# Mutating an antibody Fv against an archaeal transcription elongation factor

The target was an archaeal transcription elongation factor, or possibly one domain of it: MGRRRKKIIKLPKKRVPTVFLCPSCGKEAIKVEIDRKSNTATVKCGSCGLTREVKIKSIYGEVDAYCMFIDSYYVSSEAPADESGEREG

The starting Fv, with its heavy chain (HC) and light chain (LC) each numbered sequentially, was: VH: QVQLVESGPEMRKPGESLKISCKTSGYDFALNYIAWVRQLPGKGLQWMGIISAFSGAKRYHPSVQGHVTMSTDSSLTTAYLQWSSLKASDTGIYYCARRAFFGPERFGFGSWGQGTLVTVSS VL: DIQLTQSPDSLAVSLGERATINCKSSQSLLLSRSGRNRLAWYQHKSGQPPKLLFFWASHRASGVSDRFSGSGSGTDFTLTIDNLQAEDVALYYCQHNLRGLWNFGQGTKLEIK

Backbone model:
Amino acid sequence: MGRRRKKIIKLPKKRVPTVFLCPSCGKEAIKVEIDRKSNTATVKCGSCGLTREVKIKSIYGEVDAYCMFIDSYYVSSEAPADESGEREG
Amino acid sequence: QVQLVESGPEMRKPGESLKISCKTSGYDFALNYIAWVRQLPGKGLQWMGIISAFSGAKRYHPSVQGHVTMSTDSSLTTAYLQWSSLKASDTGIYYCARRAFFGPERFGFGSWGQGTLVTVSS
Amino acid sequence: DIQLTQSPDSLAVSLGERATINCKSSQSLLLSRSGRNRLAWYQHKSGQPPKLLFFWASHRASGVSDRFSGSGSGTDFTLTIDNLQAEDVALYYCQHNLRGLWNFGQGTKLEIK
């Protein structure tokens, strides 16, 4: 009779968001990639192709970079001219 | 959960200054936009502007641009609306409202203060 | 500038019946890339702050009765209240959230007949 090893089941860890809501297309397809060497973040929508680069502080995570991008997108008096035909607030 | 508590009623004369407040709780202050919405006598709701608690970036409705100033104080978790010179036509109820940073609920104002009555008369 | 015009300005409806409130936008609120309409609905009862009912025209906010429904797209939108109850007496507003603005319609007063 062989021994059966007891399987250890780990509970899922709480996760920070890996994708975010796109302000242009409304799908949850924004990814943020941080470059610590240049203190910049690239914000890209995998669904509609929206791409932006934002400057960040060294302590910023992906959520902080997304918030910086969203502020420039929504609260700006003018949407960038290279967005797909419709301006959003 | 999320609460917005506005400062109490104010009475002023035309030309006086005023600063009203909106204290927030139950959420990370930086992860909010605070909008200001007023209701003048006999009128409907009028959006006045919105401010990011994260960056301080602001947008005013054109009809109040230059007449009011929005601001925040992160150490007090408080948003402000202020006039340097009130008019009698500023008499009304002033609401603060929260717009979320995340999720589909960000496409509306999901939490509101109870309103501040401002009366401006000679 | 985007104008929102509600109709009617005021209506009275019997208890248990259906109330219908319309909102017309001077420009389309439909974002073609998302398929979403940038329109919200609010209820404002006397002595209370406004309450969000719908965003994206038809997406129900938390805590809103299923007697309420939002519909429409582009420039024409409707708020419907089925089985009207006394607690539904309020002012109702549509609001767009396009181009960084958050403007309301003029409001519709709902009363019990």
């Amino acid at each position: 009779m062989g021994r059966r090893r007891k399987k250890i089941i780990k509970l899922p860890k709480k996760r920070v968001p890996t994708v975010f809501l796109c302000p242009s297309c409304g799908k949850e397809a924004i990814k943020v990639e941080i470059d610590r060497k240049s203190n910049t973040a690239t914000v890209k929508c995998g669904s509609c192709g929206l791409t932006r680069e934002v400057k960040i502080k060294s302590i910023y995570g992906e959520v902080d970079a997304y918030c910086m991008f969203i502020d420039s997108y929504y609260v700006s008096s003018e949407a960038p001219a290279d967005e797909s035909g419709e301006r959003e607030g | 959960q999320v609460q917005l508590v506005e400062s109490g009623p104010e009475m002023r004369k035309p030309g006086e200054s005023l600063k009203i407040s909106c204290k927030t709780s139950g959420y990370d202050f930086a992860l909010n936009y605070i909008a200001w919405v007023r209701q003048l006598p006999g009128k409907g709701l009028q959006w006045m502007g919105i401010i990011s608690a994260f960056s301080g970036a602001k947008r005013y409705h054109p009809s109040v641009q230059g007449h009011v100033t929005m601001s925040t104080d992160s150490s007090l978790t408080t948003a402000y609306l202020q006039w340097s010179s009130l008019k009698a036509s500023d008499t009304g109820i002033y609401y603060c409202a929260r717009r979320a940073f995340f999720g589909p609920e960000r496409f509306g104002f999901g939490s509101w203060g109870q309103g501040t009555l401002v009366t401006v008369s000679s | 500038d985007i104008q929102l015009t509600q109709s009617p300005d005021s209506l009275a409806v019997s208890l248990g019946e259906r109330a219908t409130i319309n909102c017309k936008s001077s420009q389309s609120l439909l974002l073609s890339r998302s398929g979403r309409n940038r329109l919200a609905w609010y209820q404002h009862k006397s002595g209370q702050p406004p309450k969000l009912l719908f965003f994206w025209a038809s997406h129900r906010a938390s805590g809103v009765s299923d007697r309420f429904s939002g519909s429409g797209s582009g420039t024409d939108f409707t708020l419907t209240i089925d089985n009207l109850q006394a607690e539904d007496v309020a002012l109702y507003y549509c609001q767009h959230n396009l181009r960084g603005l958050w403007n309301f319609g003029q409001g519709t007063k709902l009363e019990i007949k």

All structures and changes in binding were computational predictions, and none was measured experimentally.

1. The first step combined HC S55T, LC L31F and LC G100Y. HC S55 had hydrogen-bonded to target D71, while LC L31 had grazed target S24 and E86, and LC G100 target Y74. The variant ranked worse than the starting design, which remained the incumbent. It could not be placed reliably on the target. All three mutations added bulk, so crowding was one possible cause.

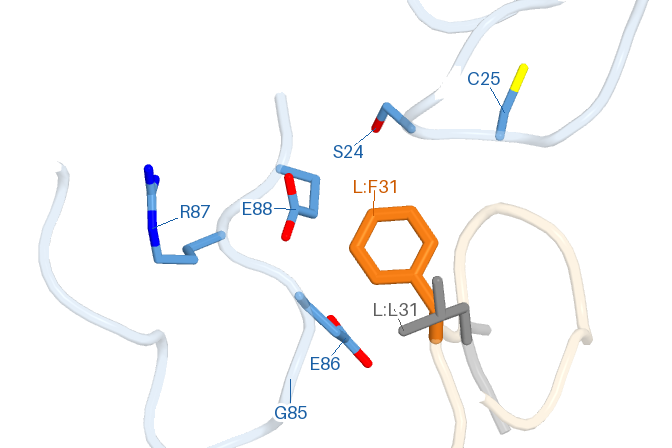
LC L31F near target S24, C25 and E86, with the old side chain gray, the new one orange and target residues blue. The close-ups each come from a single predicted structure, whose polar contacts are dashed; only those that persist from model to model count as bonds in the text.

2. HC F101W, HC R106K and LC R33Y came next. HC F101 had rested against target C67; HC R106 had lain along target L21, I70 and Y74, hydrogen-bonding to the last; and LC R33 had bonded to the backbone of target C48. The result was a predicted loss. No dependable binding geometry emerged to show which mutation was responsible.

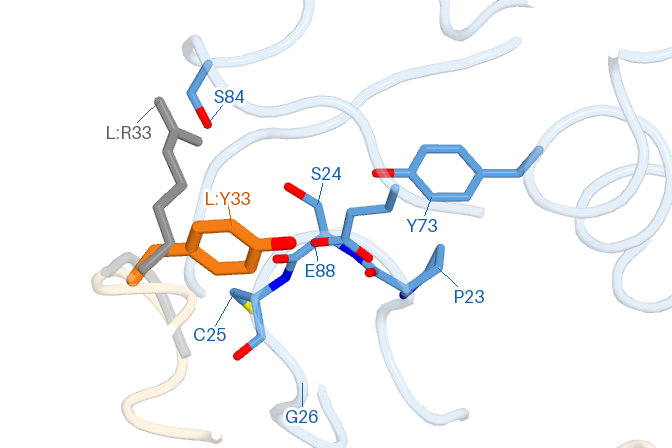
LC R33Y overlaid on the earlier design's pose, near target P23 to G26 and Y73.

3. HC F54Q was paired with HC F107G. The first phenylalanine had covered D64, C67 and M68 on the target helix, and the second had brushed target L21 and Y74. This variant was a poorer predicted binder. Its placement was uncertain, but removing two aromatic rings plausibly cost nonpolar packing.

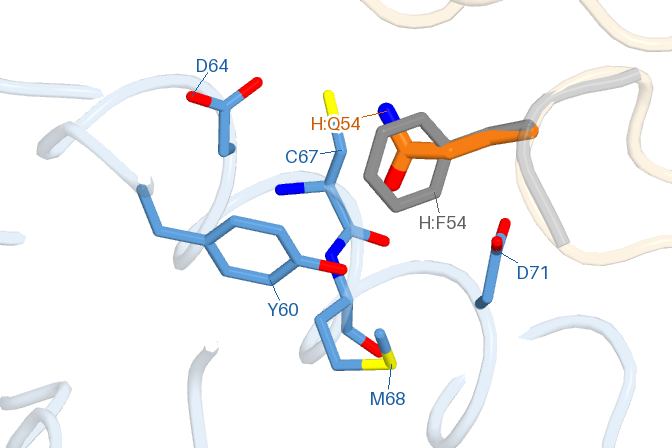
HC F54Q overlaid on the earlier design's pose, near target D64, C67 and M68.

4. HC F101L and LC S34N changed residues that had packed against target C67 and C25, respectively. Together they were expected to reduce affinity. The complex was too poorly defined to explain why, although keeping HC 101 hydrophobic was evidently not sufficient in this combination.

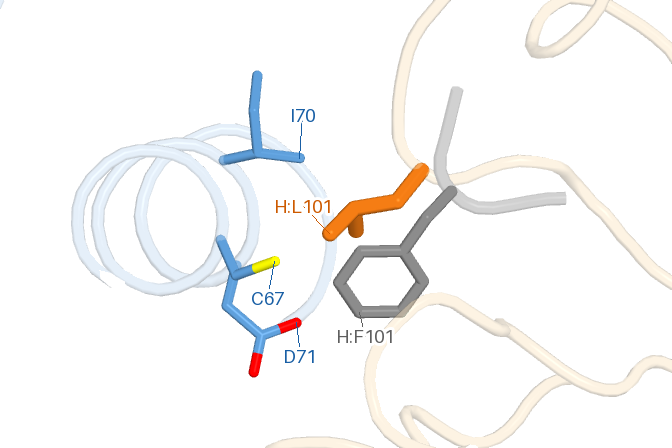
HC F101L beside target C67, I70 and D71.

5. HC F101H altered the same contact with target C67, and LC W102F replaced a residue with no consistent target contact. The pair ranked better and became the incumbent. HC H101 still packed against C67 and also hydrogen-bonded to target D71, which gained further contacts from HC Y33 and the HC S55 backbone. Packing of HC A57 on target V75 and LC S34 on target C25 was lost. Histidine offers a flat ring with polar nitrogens, which probably suited a site beside a carboxylate, though the LC mutation may also have contributed.

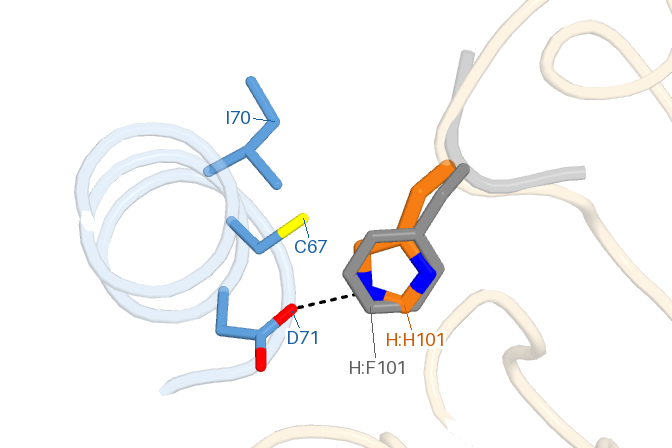
HC F101H beside target C67, I70 and D71.

6. HC H101M was introduced with LC R33H and LC R99N. The histidine had engaged target C67 and D71, LC R33 had leaned on target C25 and C48, and LC R99 had lacked a regular partner. A large predicted loss followed, with no trustworthy pose. Methionine could not have reproduced the histidine's hydrogen bond, but the removal of two arginines was an alternative explanation.

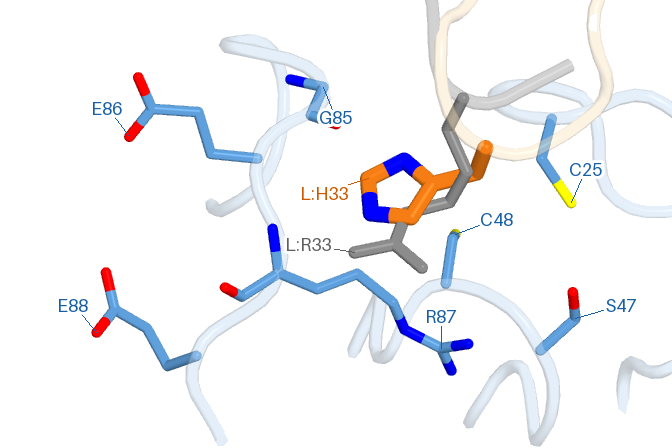
LC R33H near target C25, S47 and C48.

7. This step brought together HC R99M, HC F107L and LC S34G, whose original side chains had touched target Y74, L21 and G26, respectively. The set was predicted to stabilize the complex and was carried forward. In a shifted pose, HC L107 met Y74, HC M99 had no steady contact, and LC G34 skimmed target C25 and K27. HC Y33 gained hydrogen bonds to the backbone of target I70 and D71, and HC A57 regained target V75, while HC S55 and LC R33 lost packing. Better seating on the helix may have explained the gain, which could not be assigned to one mutation.

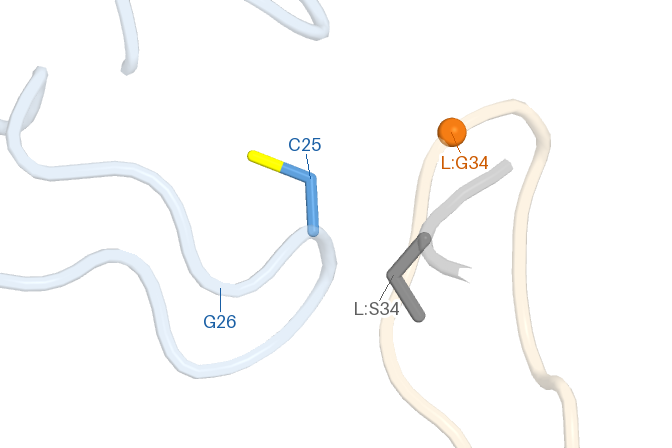
LC S34G beside target C25 and G26.

8. HC S52H and HC R106Y placed rings at two hydrogen-bonding positions. The serine had bonded to target D71, and the arginine had bonded to target Y66 and Y74 while lying against L21. The variant ranked far worse and had no well-defined position on the target. Histidine may have been too large for the cluster around D71, or tyrosine too rigid to follow the arginine's path.

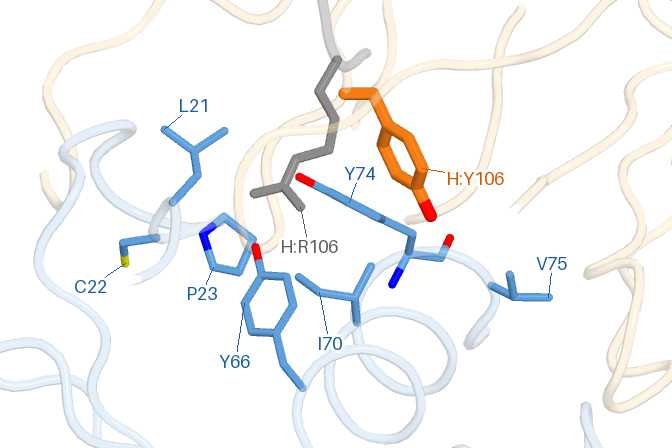
HC R106Y overlaid on the earlier design's pose, near target L21, Y66, I70 and Y74.

9. HC R106M replaced that same arginine, the partner of target L21, Y66 and Y74, while LC L31D replaced a leucine in faint contact with target Y73. The predicted gain was large, and this design became the incumbent. The pose shifted: HC M106 packed against target L21, P23 and I70 and bonded through its backbone to Y74, and LC D31 hydrogen-bonded to target S24 and Y73. LC R33 reached target C48 and L50, and the LC G34 backbone bonded to S24. HC R59 lost its hold on target S76 and S77, and HC S55 its backbone bond to target D71. Both mutations appeared to match their surroundings, with a flexible nonpolar chain on a hydrophobic patch and a carboxylate between two hydroxyl-bearing residues, but neither was tested alone.

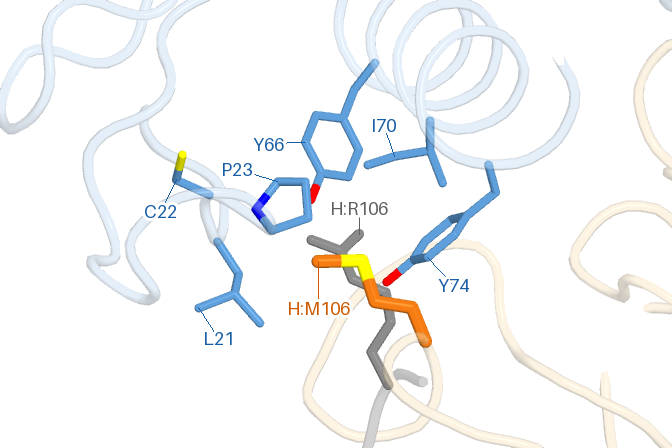
HC R106M among target L21, P23, Y66, I70 and Y74.

10. HC L107F restored the original phenylalanine and was accompanied by HC G110D. The leucine had lightly touched target L21 and Y74, and the glycine had made no lasting contact. The variant ranked worse. HC F107 packed against target L21 and P23 in a shifted pose, and LC R38 moved its hydrogen bond from the backbone of target Y73 to that of P23. LC G34 and LC R36 lost contacts with target S24. The larger ring or the new charge may have displaced the LC loop from S24.

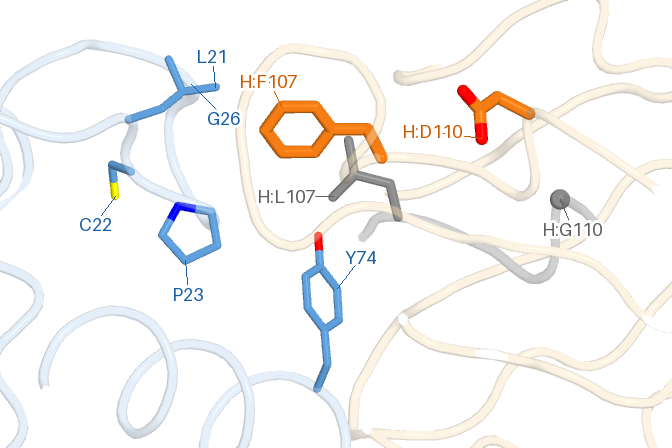
HC L107F and HC G110D with target L21, P23 and Y74.

11. HC A57R, LC R33N and LC R38N were tried together. HC A57 had just reached target V75, LC R33 had stretched across target C48, G49 and L50, and LC R38 had packed against target Y73 and bonded to its backbone. The result was a much poorer predicted binder. HC R57 met V75 and LC N33 bonded to target S24, but LC N38 lost steady contact. As the pose moved, HC M106 lost its packing on target P23 and its bond to Y74. The asparagines were probably too short to replace the arginines' contacts.

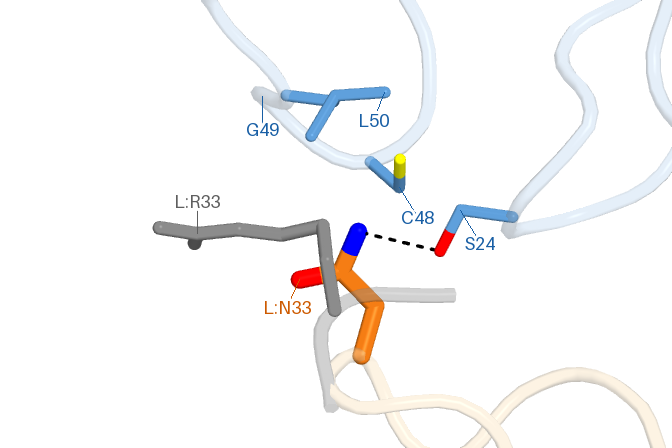
LC R33N with target S24, C48, G49 and L50.

12. HC A57I and HC R59F changed two peripheral residues, both in glancing contact with target V75 and the arginine also with S76 and S77. They were predicted to destabilize the complex greatly. HC F59 packed against V75, whereas HC I57 only grazed it and target D71. Across the interface, LC R33, R38 and F102 lost packing on target C48, Y73 and Y74, respectively, and LC R33 approached the like-charged target R52. These distant costs may have outweighed the new hydrophobic contact.

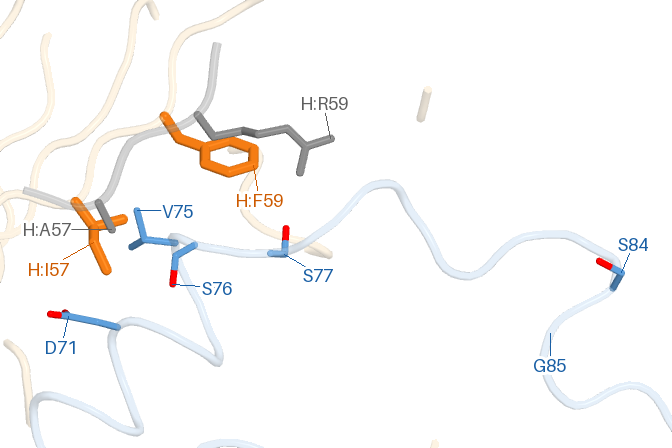
HC R59F and HC A57I near target D71, V75, S76 and S77.

13. The next mutations were HC S52R, HC K58R and LC F102Y. HC S52 had hydrogen-bonded to target D71, HC K58 had skirted target V75 and R87, and LC F102 had rested on target Y74. This design ranked far worse, and no reliable complex was obtained. Although arginine can pair with aspartate, it may not have fitted the serine's space; the other mutations could not be excluded as causes.

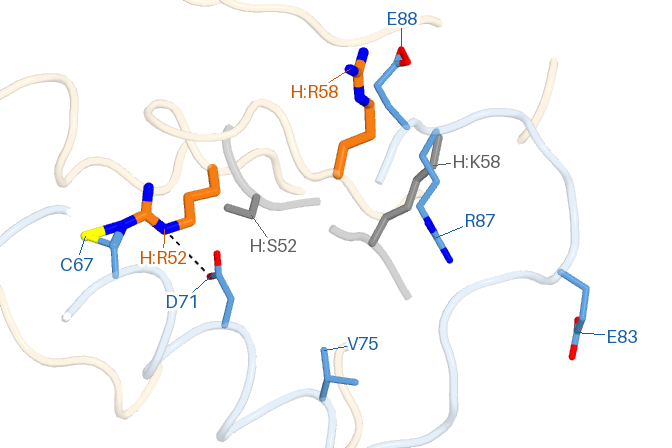
HC K58R and HC S52R with target D71, V75 and R87.

14. HC S52T added a methyl group to the same partner of target D71, and HC P104S replaced a proline at the edge of target L21. The pair was expected to reduce affinity sharply. The binding geometry was again unresolved. Every replacement of HC S52 had accompanied a large predicted loss, suggesting a tight site, although removing the proline could also have loosened its loop.

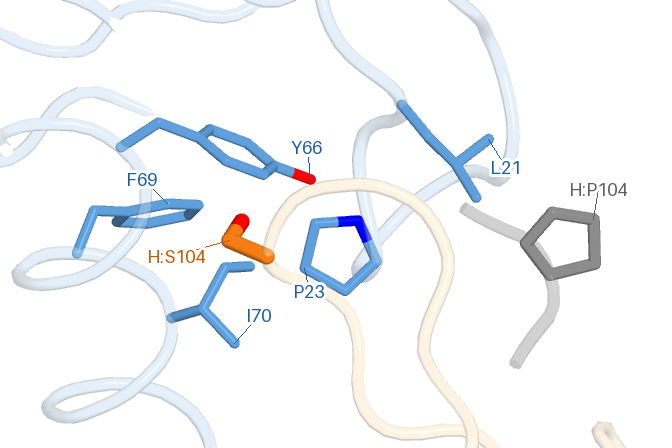
HC P104S overlaid on the earlier design's pose, near target L21, P23 and Y66.

15. HC A57I returned, now with LC R99N. The alanine had made marginal contact with target V75, and the arginine with target S76, S77 and E78. Predicted binding was essentially unchanged, so the incumbent stayed. HC I57 packed against target D71 and V75, while LC N99 had no persistent contact. Both positions seemed tolerant, unless their effects cancelled, which cast suspicion on HC R59F in step 12.

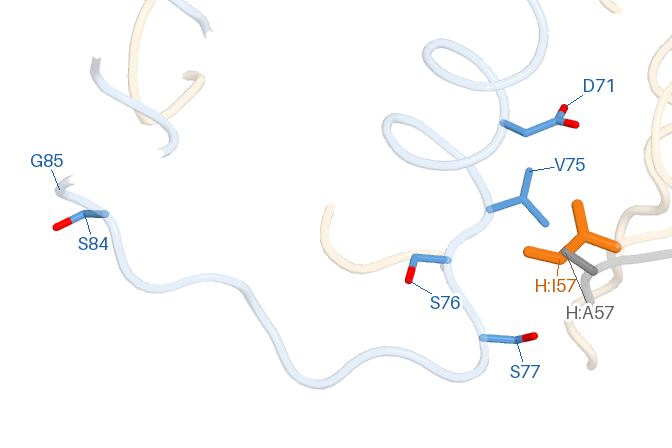
HC A57I beside target D71 and V75.

16. LC R33W and LC G35N enlarged two residues in one loop. The arginine had covered target C48, G49 and L50, and the glycine had brushed target S24. The outcome was a predicted loss. In a shifted pose, LC W33 touched target S24, L50, R52 and Y73, and LC N35 bonded to S24 and packed against it and C25. The backbone bond from LC G34 to S24 disappeared, so the added contacts may have come at the expense of a favorable loop shape.

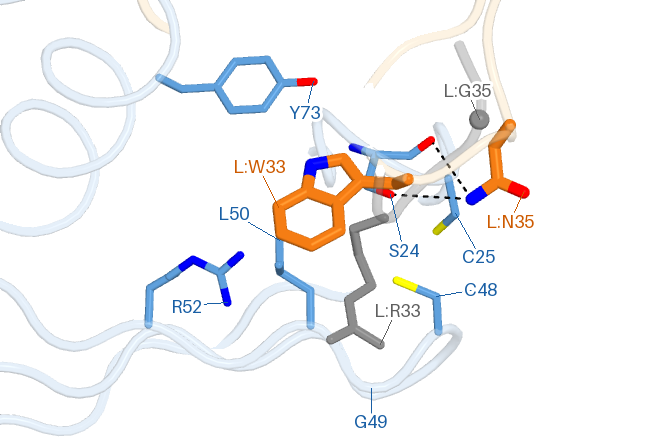
LC R33W and LC G35N with target S24, C25, L50, R52 and Y73.

17. HC S55T was combined with HC R59I. The serine had hydrogen-bonded to target D71, and the arginine had sat loosely by target V75, S76 and S77. The variant ranked worse. HC T55 kept the bond and packed against D71, HC I59 met V75 and S76, and HC L107 gained target L21. These contacts did not explain the predicted loss.

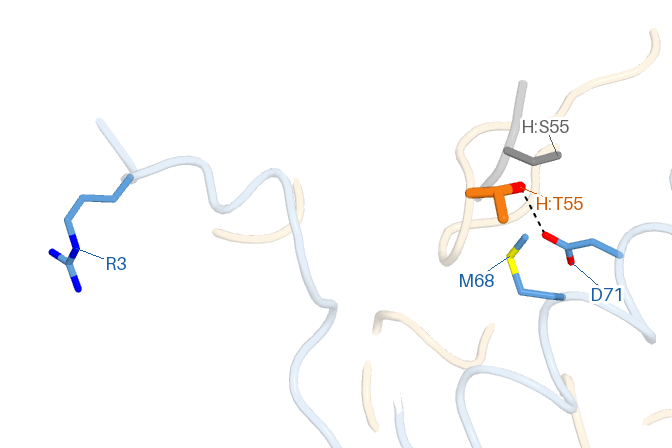
HC S55T near target R3, M68 and D71.

The best design was the incumbent from step 9, which ranked far better than the start. It carried HC R99M, F101H, R106M and F107L, together with LC L31D, S34G and W102F: VH: QVQLVESGPEMRKPGESLKISCKTSGYDFALNYIAWVRQLPGKGLQWMGIISAFSGAKRYHPSVQGHVTMSTDSSLTTAYLQWSSLKASDTGIYYCARMAHFGPEMLGFGSWGQGTLVTVSS VL: DIQLTQSPDSLAVSLGERATINCKSSQSLLDSRGGRNRLAWYQHKSGQPPKLLFFWASHRASGVSDRFSGSGSGTDFTLTIDNLQAEDVALYYCQHNLRGLFNFGQGTKLEIK

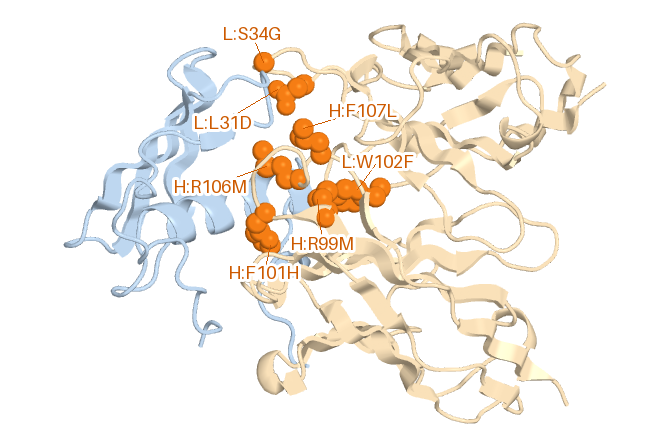
The final complex, with the target pale blue, the binder pale orange and side chains that differ from the start as orange spheres.

The predictions favored a binder that surrounded target D71 with hydrogen-bond donors: small serines at HC 52 and 55, tyrosine at HC 33 and histidine at HC 101. Aromatic rings covered the neighboring helix, with HC F54 on target Y60, D64, C67 and M68, and HC F102 on target Y66. A flexible nonpolar residue at HC 106 suited the patch of target L21, P23 and I70, while HC M99, LC N97 and LC F102 enclosed target Y74.

Around the target loop from P23 to G26, the favored arrangement had an acceptor, LC D31, bridging target S24 and Y73, backbone bonds from LC G34 and R36 to S24, and LC W56 against P23 and G26. Long arginines at LC 33 and 38 reached target C48 to L50 and Y73, respectively.

Because mutations were always combined, the cautions remained inferences. The predictions argued against enlarging HC S52 or S55, removing the ring of HC F54, making HC R59 hydrophobic, and replacing LC R33 or R38. Extra bulk often added contacts without improving predicted binding, particularly when it disturbed the LC contacts with target S24 and Y73.